This site on an MxaD family protein from a Cellvibrionales bacterium posed a problem of mixed chemistry. Its helices and loops presented methionines, aliphatic side chains and bare glycine backbone, interspersed with acidic residues, and a binder had to accommodate them all. The structures and binding effects described here were all computed, and none was measured.

Target sequence: MVELTVIRNISASIDTVWAVLDDYGNLSWIPGADNVEVIGEGVGMTRRLHMPGLDSPIDETLTAKDIAAKTFSYTIPKNAVIPFDDYNATVSVTGDGGSATVNWYCSFDQGDVPEADAKSMIEGSYTMMLDALADKLEA

Starting nanobody (VHH) sequence: QVQLVESGGGLVQAGDSLRLSCAASGRTVIPFAQGWFRQAPGKERERVASIRYTGDRVDYADSVKGRFTISRDNAKRTLYLQMNTLKPEDTAVYYCAAMFIHPMEYWGQGTQVTVSS

The predicted pose of the binder on its target:
Amino acid sequence: MVELTVIRNISASIDTVWAVLDDYGNLSWIPGADNVEVIGEGVGMTRRLHMPGLDSPIDETLTAKDIAAKTFSYTIPKNAVIPFDDYNATVSVTGDGGSATVNWYCSFDQGDVPEADAKSMIEGSYTMMLDALADKLEA
Amino acid sequence: QVQLVESGGGLVQAGDSLRLSCAASGRTVIPFAQGWFRQAPGKERERVASIRYTGDRVDYADSVKGRFTISRDNAKRTLYLQMNTLKPEDTAVYYCAAMFIHPMEYWGQGTQVTVSS
């Protein structure tokens, strides 16, 4: 089992950052996330990610949200693309005044993937996404 | 971020072979999947071949099975497409792509392959 966290400070208010992340089915802030199908609403809803390079979509299902605490959790059910099992993630936004900190935690069973490679896949992806979020909001 | 650059295209005759290369540069992030795509004039972009991180999950379009082989060299951060027994129908701009979680995709600018009869 692998656990990791990526932390990113963003020079924008907590409410500004949270408003983007709270809109769970809207991934327009992520470069290349052009084909997202939204299924359901509220806790239990799924953002289904269609990628032109892949035969099968990747589902990300919202499992918990606390608006007051500015946190949500989601899972990625077993699929033919991602070689990890029991993937669970929690995103939270904290900070003060004009600055926010995004904490993106996950845990998963890396299966046959070496731990260092599995961490690189996830940490690298989270870092690229949070850099894109910062670029969008700090501009 | 990640940049992808294709090379190895050109003008060849039917029956010839070509090897395309796709070099990755920039941020060192391991993709979950990589692939080759092509787009002929007036047609939709189509997947030609894809390979998963483990390398044992490879998919090919029916039109290229048995003729094309996808492979990669992780040390060189390079994806390859070996194209054998080329046909005029294979004429297209060929693109490589890398796919990351949450779902970031990066694409090269393409390399032209032209197969004359």

Residues are numbered sequentially along each chain, without an antibody numbering scheme. Every replacement was made in the binder, on the best design so far.

## Variant 1: H102→L

Binder H102, in CDR3, hydrogen-bonded to target E60 and Y74 and also lay against target W104, Y126 and M129. Predicted binding after H102→L was essentially unchanged, and the starting design stayed. Leucine kept contact with target Y74, Y126 and M129 without either hydrogen bond, which suggested that those bonds gave little net benefit.

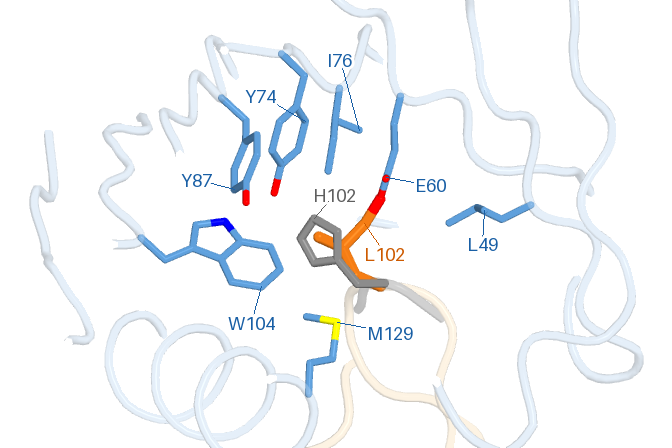
H102→L, with the old side chain in gray, the new one in orange, and target residues including E60, Y74 and M129 in blue. Throughout, dashed lines are the polar contacts of just the one model drawn; the discussion ignores those that don't recur across predictions.

## Variant 2: D59→K

In CDR2, binder D59 placed a negative charge near target D55. Basically, D59→K moved predicted binding nowhere, and it was not kept. Lysine turned the like-charge pairing into a salt bridge, but screening by water and the cost of ordering a flexible side chain may have left little gain.

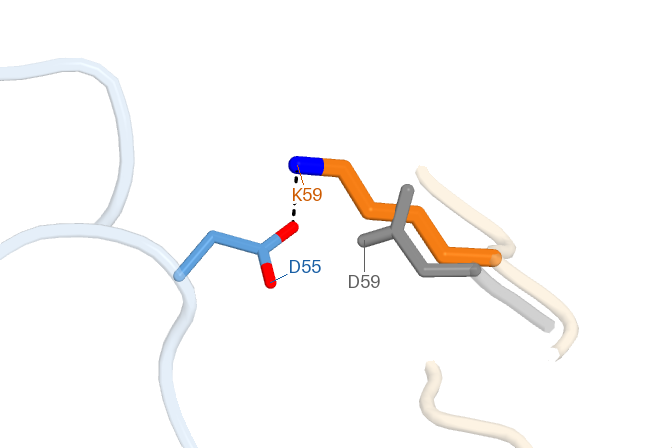
D59→K beside target D55.

## Variant 3: H102→Y

H102→Y put a larger ring in place of the histidine that hydrogen-bonded to target E60 and Y74. Judged against the best design so far, the variant's modelled hold was neither firmer nor looser, so histidine remained. Tyrosine touched target I30, E60, Y126 and M129 without those bonds. As with leucine, the particular contacts made from this position seemed to matter little.

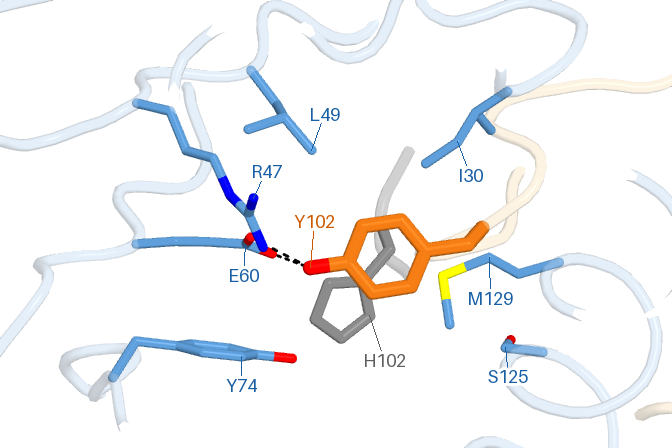
H102→Y among target I30, E60, Y74 and M129.

## Variant 4: M99→I

Binder M99, in CDR3, rested on target loop residues M51, G53 and L54. M99→I appeared inconsequential for predicted binding and was set aside. The shorter, branched isoleucine still covered target G53 and L54 but no longer reached M51, so that extra reach was probably dispensable.

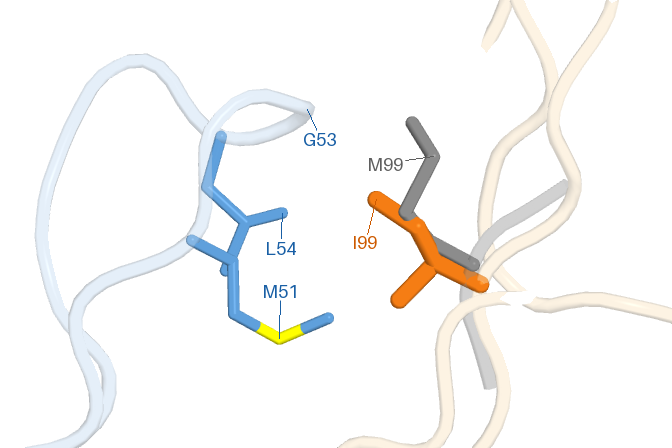
M99→I beside target M51, G53 and L54.

## Variant 5: H102→G

H102→G removed the CDR3 side chain that sat among target E60, Y74, W104, Y126 and M129. Binding to the target was predicted to improve, and this became the best design so far. Glycine only grazed target E60 and M129. Next door, the backbone of binder I101 gained a hydrogen bond to target S125, while binder V2 and F32 picked up target M128 and L54, respectively.

That hydrogen bond had also appeared with H102→L and D59→K, so it could not explain the gain alone. More plausibly, housing histidine, leucine or tyrosine here carried a cost in crowding or loop strain that glycine avoided.

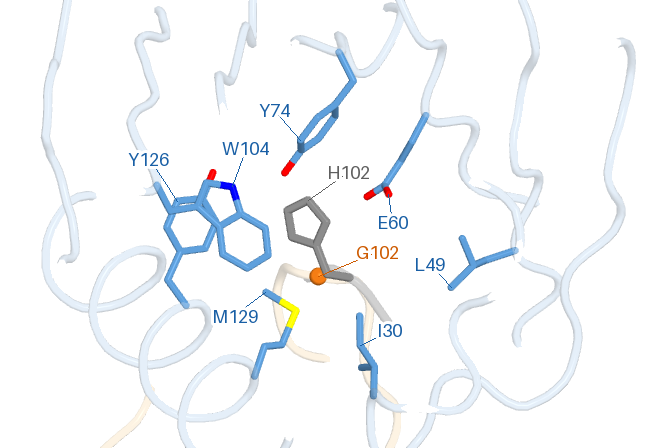
H102→G with target E60, Y74, W104, Y126 and M129.

## Variant 6: M99→V, I101→L and Y106→I

Three CDR3 residues changed together. Binder M99 had touched target G53 and L54, binder I101 had nestled among target I82, F84, M121, I122 and S125, and binder Y106 had leaned on target M128. Together, the replacements pushed computed binding neither up nor down, and the set was dropped.

Binder V99 retained target L54, and binder I106 only brushed target P31. Binder L101 met target I82, Y87, I122 and Y126 and kept its backbone hydrogen bond to target S125. The nonpolar swaps may each have been tolerated, or their effects may have cancelled.

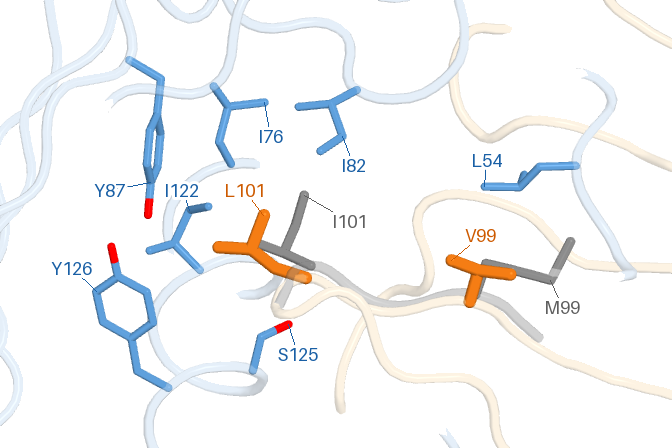
I101→L and M99→V with target L54, I82, Y87, I122 and Y126.

## Variant 7: T54→L

Binder T54, in CDR2, made only glancing contact with target V113. Compared with the best design so far, the T54→L variant was predicted to hold about as firmly, and threonine stayed. Leucine settled against target D112 and V113, but nonpolar surface placed partly against an acidic residue probably earned little.

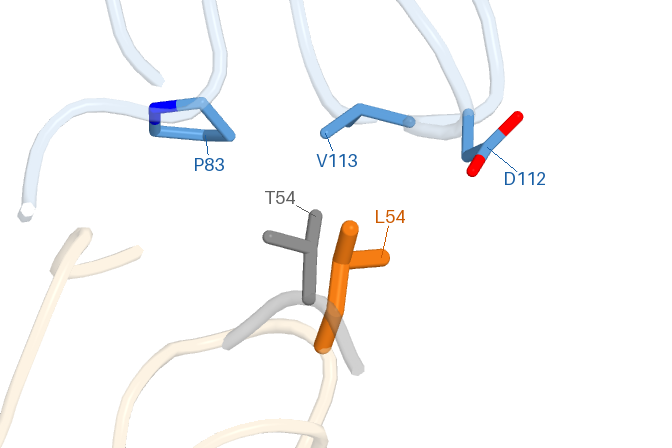
T54→L near target P83, D112 and V113.

## Variant 8: V29→T

In CDR1, binder V29 lay on target helix residues G124 and M128. V29→T appeared neutral for computed binding and was not carried forward. Threonine, similar in shape to valine, kept both contacts and added a hydrogen bond to the backbone of target G124. That bond may only have repaid the cost of taking the hydroxyl out of water.

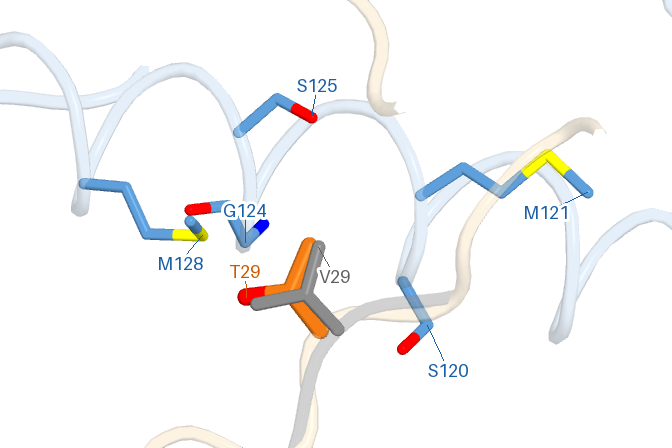
V29→T beside target G124 and M128.

## Variant 9: G102→E

G102→E restored a side chain where glycine had scarcely met target E60 and M129. Predicted binding was reduced, so glycine was retained. Glutamate hydrogen-bonded to target Y74 and Y87 but brought its charge close to target E60. Binder P103 also lost target M51 and I58, and binder E105 lost a backbone hydrogen bond to target G32. Repulsion and renewed crowding likely outweighed the new bonds.

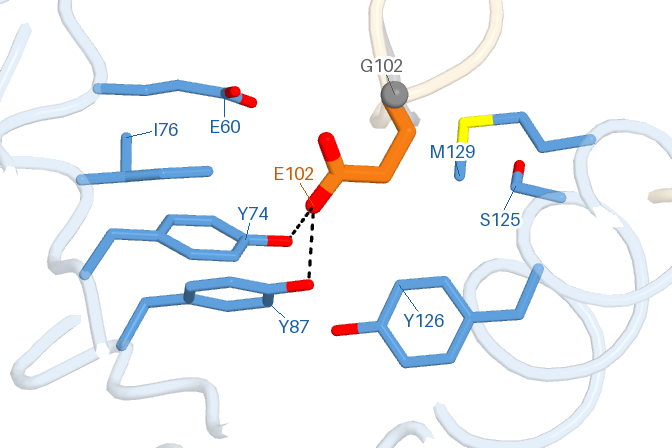
G102→E among target E60, Y74, Y87, Y126 and M129.

## Variant 10: F100→Y

Binder F100, in CDR3, skimmed target S125 and M128. F100→Y basically left predicted binding where it was, and phenylalanine stayed. Tyrosine made the same faint contacts, and its added hydroxyl apparently found no useful partner on the target.

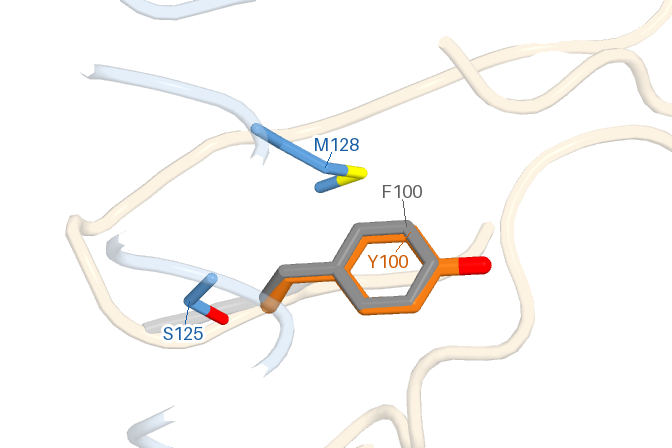
F100→Y near target S125 and M128.

## Variant 11: R27→S, I30→Y and Y106→W

In CDR1, binder R27 lay across target M128 and formed a salt bridge with target D131, while binder I30 touched target D117 and M121. In CDR3, binder Y106 also met target M128. With all three replaced, the modelled hold was looser than that of the best design so far, and the variant was discarded.

Binder Y30 added contact with target S120, but the salt bridge was gone, binder S27 hardly reached target M128, and binder W106 had no lasting partner. Binder V2 left target M128 too. Uncovering that methionine and losing the charge pair were plausible causes, although no single replacement could be blamed.

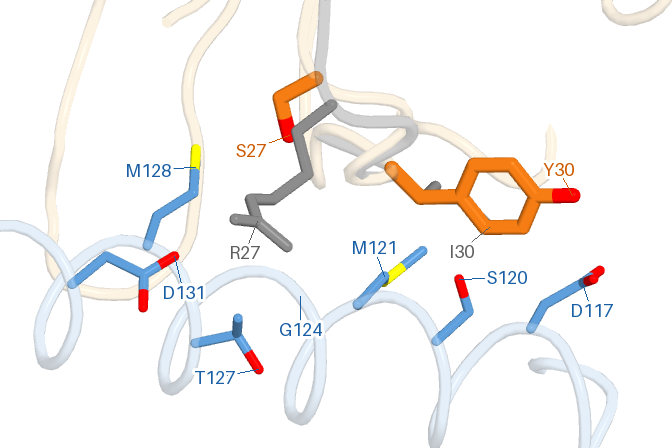
I30→Y and R27→S with target D117, S120, M121, M128 and D131.

## Variant 12: V29→D, P31→L and M104→A

In CDR1, binder V29 covered target G124 and M128, and binder P31 lightly touched target M121. In CDR3, binder M104 filled the space among target I30, S125, M128 and M129. The three replacements appeared strongly detrimental to predicted binding, and none was kept.

Binder D29 only grazed target S120, binder L31 remained marginal, and binder A104 made faint contacts along target residues 30 to 33. Binder R27 also lost both target M128 and D131. Removing the methionine and charging a nonpolar contact could each have been costly, but their effects were not separated.

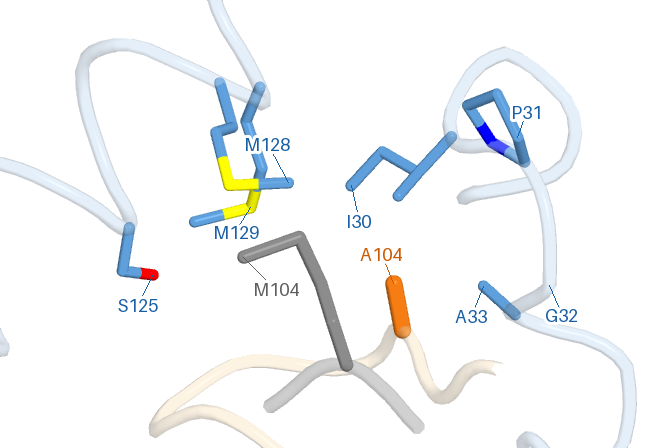
M104→A with target I30, S125, M128 and M129.

## Variant 13: R27→K

R27→K exchanged the CDR1 arginine that contacted target M128 and D131 for another basic residue. Computed binding afterward was about the same, and arginine stayed. Lysine reproduced both the packing and the salt bridge, suggesting that a long chain with a positive tip was sufficient.

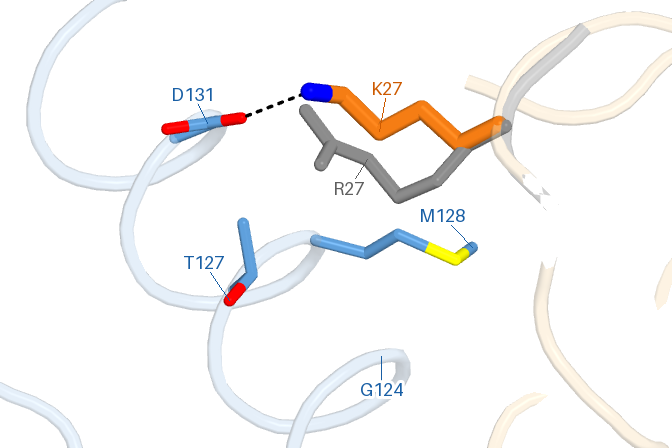
R27→K beside target M128 and D131.

## Variant 14: T28→N, F32→L and I101→L

In CDR1, binder T28 had no consistent target contact, while binder F32 lay against target L54, V81, I82 and P83. In CDR3, binder I101 touched target I82, F84, M121 and I122, with a backbone hydrogen bond to target S125. The combination pushed predicted binding upward, and all three replacements joined H102→G in the best design so far.

Binder N28 still had no partner. Binder L32 met target M51, V81, I82 and M121, and binder L101 met target I76 and I82 without the backbone bond. Binder A33 and R52 both gained target L54. The leucines may have fitted the nonpolar surface better together, but the credit could not be assigned, and I101→L had earlier been part of a neutral set.

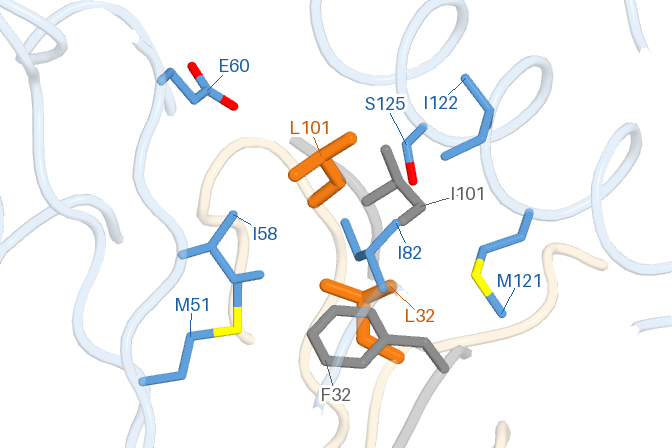
I101→L and F32→L with target M51, I82, M121, I122 and S125.

## Variant 15: L101→R

Binder L101 sat against the aliphatic side chains of target I76 and I82. Judged against the best design so far, the L101→R variant's predicted hold was far looser, and leucine stayed. Arginine formed a salt bridge with target E60 and a hydrogen bond to target Y74, but gave up both isoleucines. Those polar bonds probably could not pay for the lost packing and for stripping water from a charged group.

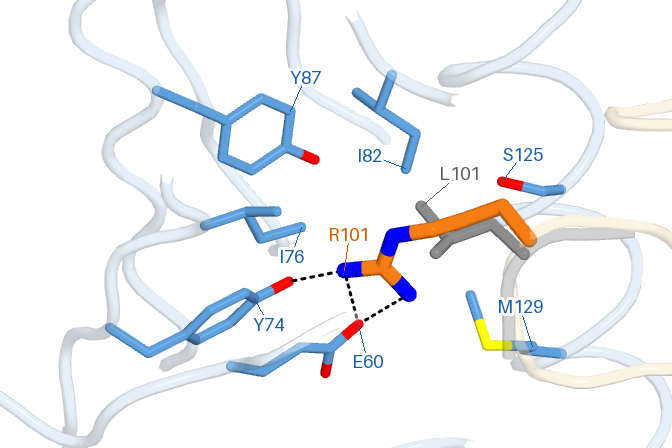
L101→R among target E60, Y74, I76, I82 and S125.

## Variant 16: L32→N

Binder L32, in CDR1, was surrounded by target M51, V81, I82 and M121. L32→N appeared severely detrimental to modelled binding and was rejected. Asparagine hydrogen-bonded to the backbone of target V81 and still touched target M121, but lost target M51 and I82. Because the two side chains are similar in shape, the likely problem was a polar amide in a greasy setting.

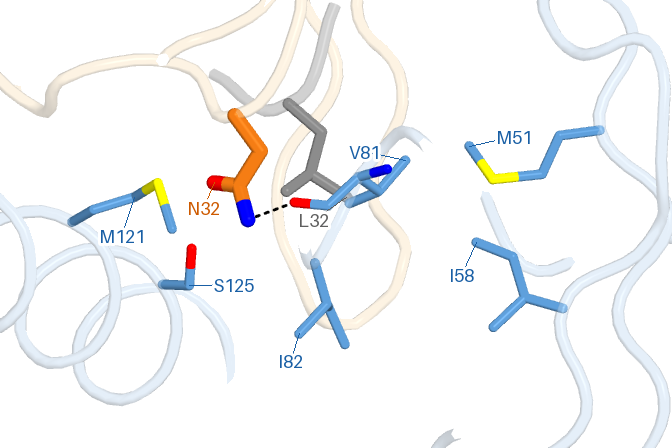
L32→N with target M51, V81, I82 and M121.

## Variant 17: P103→G

The ring of binder P103, in CDR3, pressed against target A33, V36, L49 and M51. Predicted binding after P103→G improved, making this the best design so far. Glycine made only light contacts, with target residues 30 to 33, L49 and M51. Elsewhere, binder V2 regained target M128, binder Y53 reached target P83, and the backbone of binder I30 hydrogen-bonded to target S120.

The local contacts did not explain the gain. Two consecutive glycines may have let CDR3 relax and the other loops seat better.

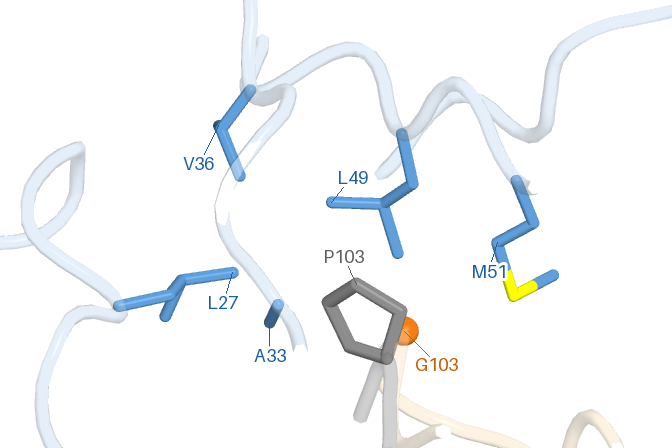
P103→G near target A33, V36, L49 and M51.

## Variant 18: R27→I

Binder R27 still lay over target M128 and paired with target D131. R27→I pushed computed binding downward, and arginine was retained. Isoleucine found no stable contact with the target, and binder V2 slipped off target M128. Given that lysine had been tolerated, the loss probably reflected missing reach, missing charge or both.

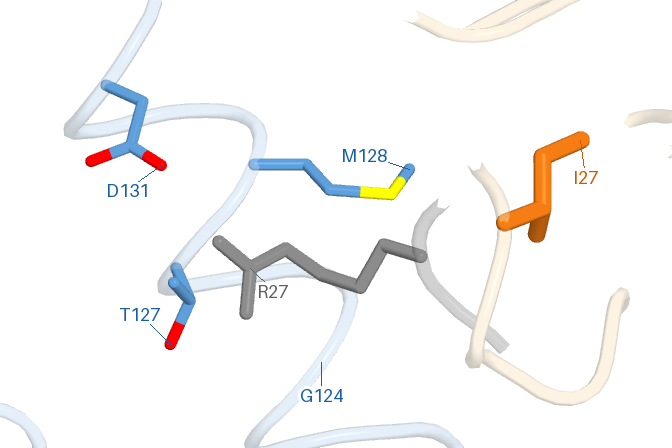
R27→I with target T127, M128 and D131.

## The final design

The best design overall was variant 17, carrying T28→N, F32→L, I101→L, H102→G and P103→G. It was predicted to bind far better than the starting nanobody, and its interface was modelled with confidence.

Final sequence: QVQLVESGGGLVQAGDSLRLSCAASGRNVIPLAQGWFRQAPGKERERVASIRYTGDRVDYADSVKGRFTISRDNAKRTLYLQMNTLKPEDTAVYYCAAMFLGGMEYWGQGTQVTVSS

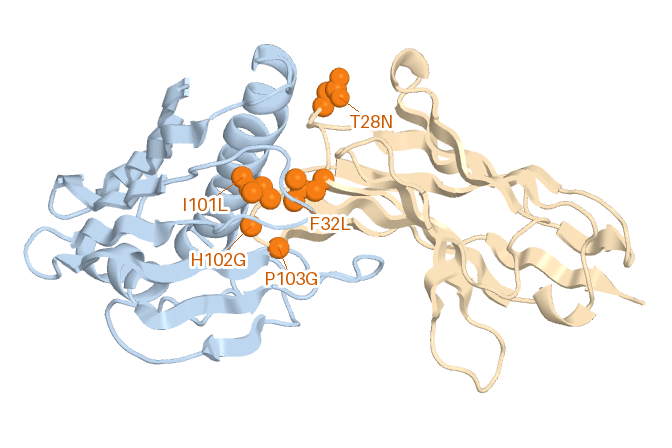
The whole final complex, with the target in pale blue, the binder in pale orange, and side chains that differ from the start as orange spheres.

## What this target wants from a binder

The predictions favored a nonpolar core, with binder L32 against target V81, I82 and M121, and binder L101 against target Y87, I122 and Y126. Binder M104 and V29 helped cover target M128, although the evidence for keeping the methionine came from a combined variant. At binder position 27, a long, positive side chain, either arginine or lysine, was preferred for spanning target M128 and pairing with target D131. At binder positions 102 and 103, glycine was favored despite touching less of the target.

Around this core, binder I30 and Y53 met target D117 and M121, and binder framework residues F37 and R47 engaged the target loop from P52 to D55. None of these was tested alone.

The predictions argued against a positive charge at binder position 101, a polar amide at 32, an acid at 102 and a shorter, uncharged residue at 27. They also disfavored the set that put aspartate at binder position 29 and alanine at 104. Added side-chain hydrogen bonds and salt bridges repeatedly brought no predicted gain, and they were a poor trade wherever they displaced nonpolar packing.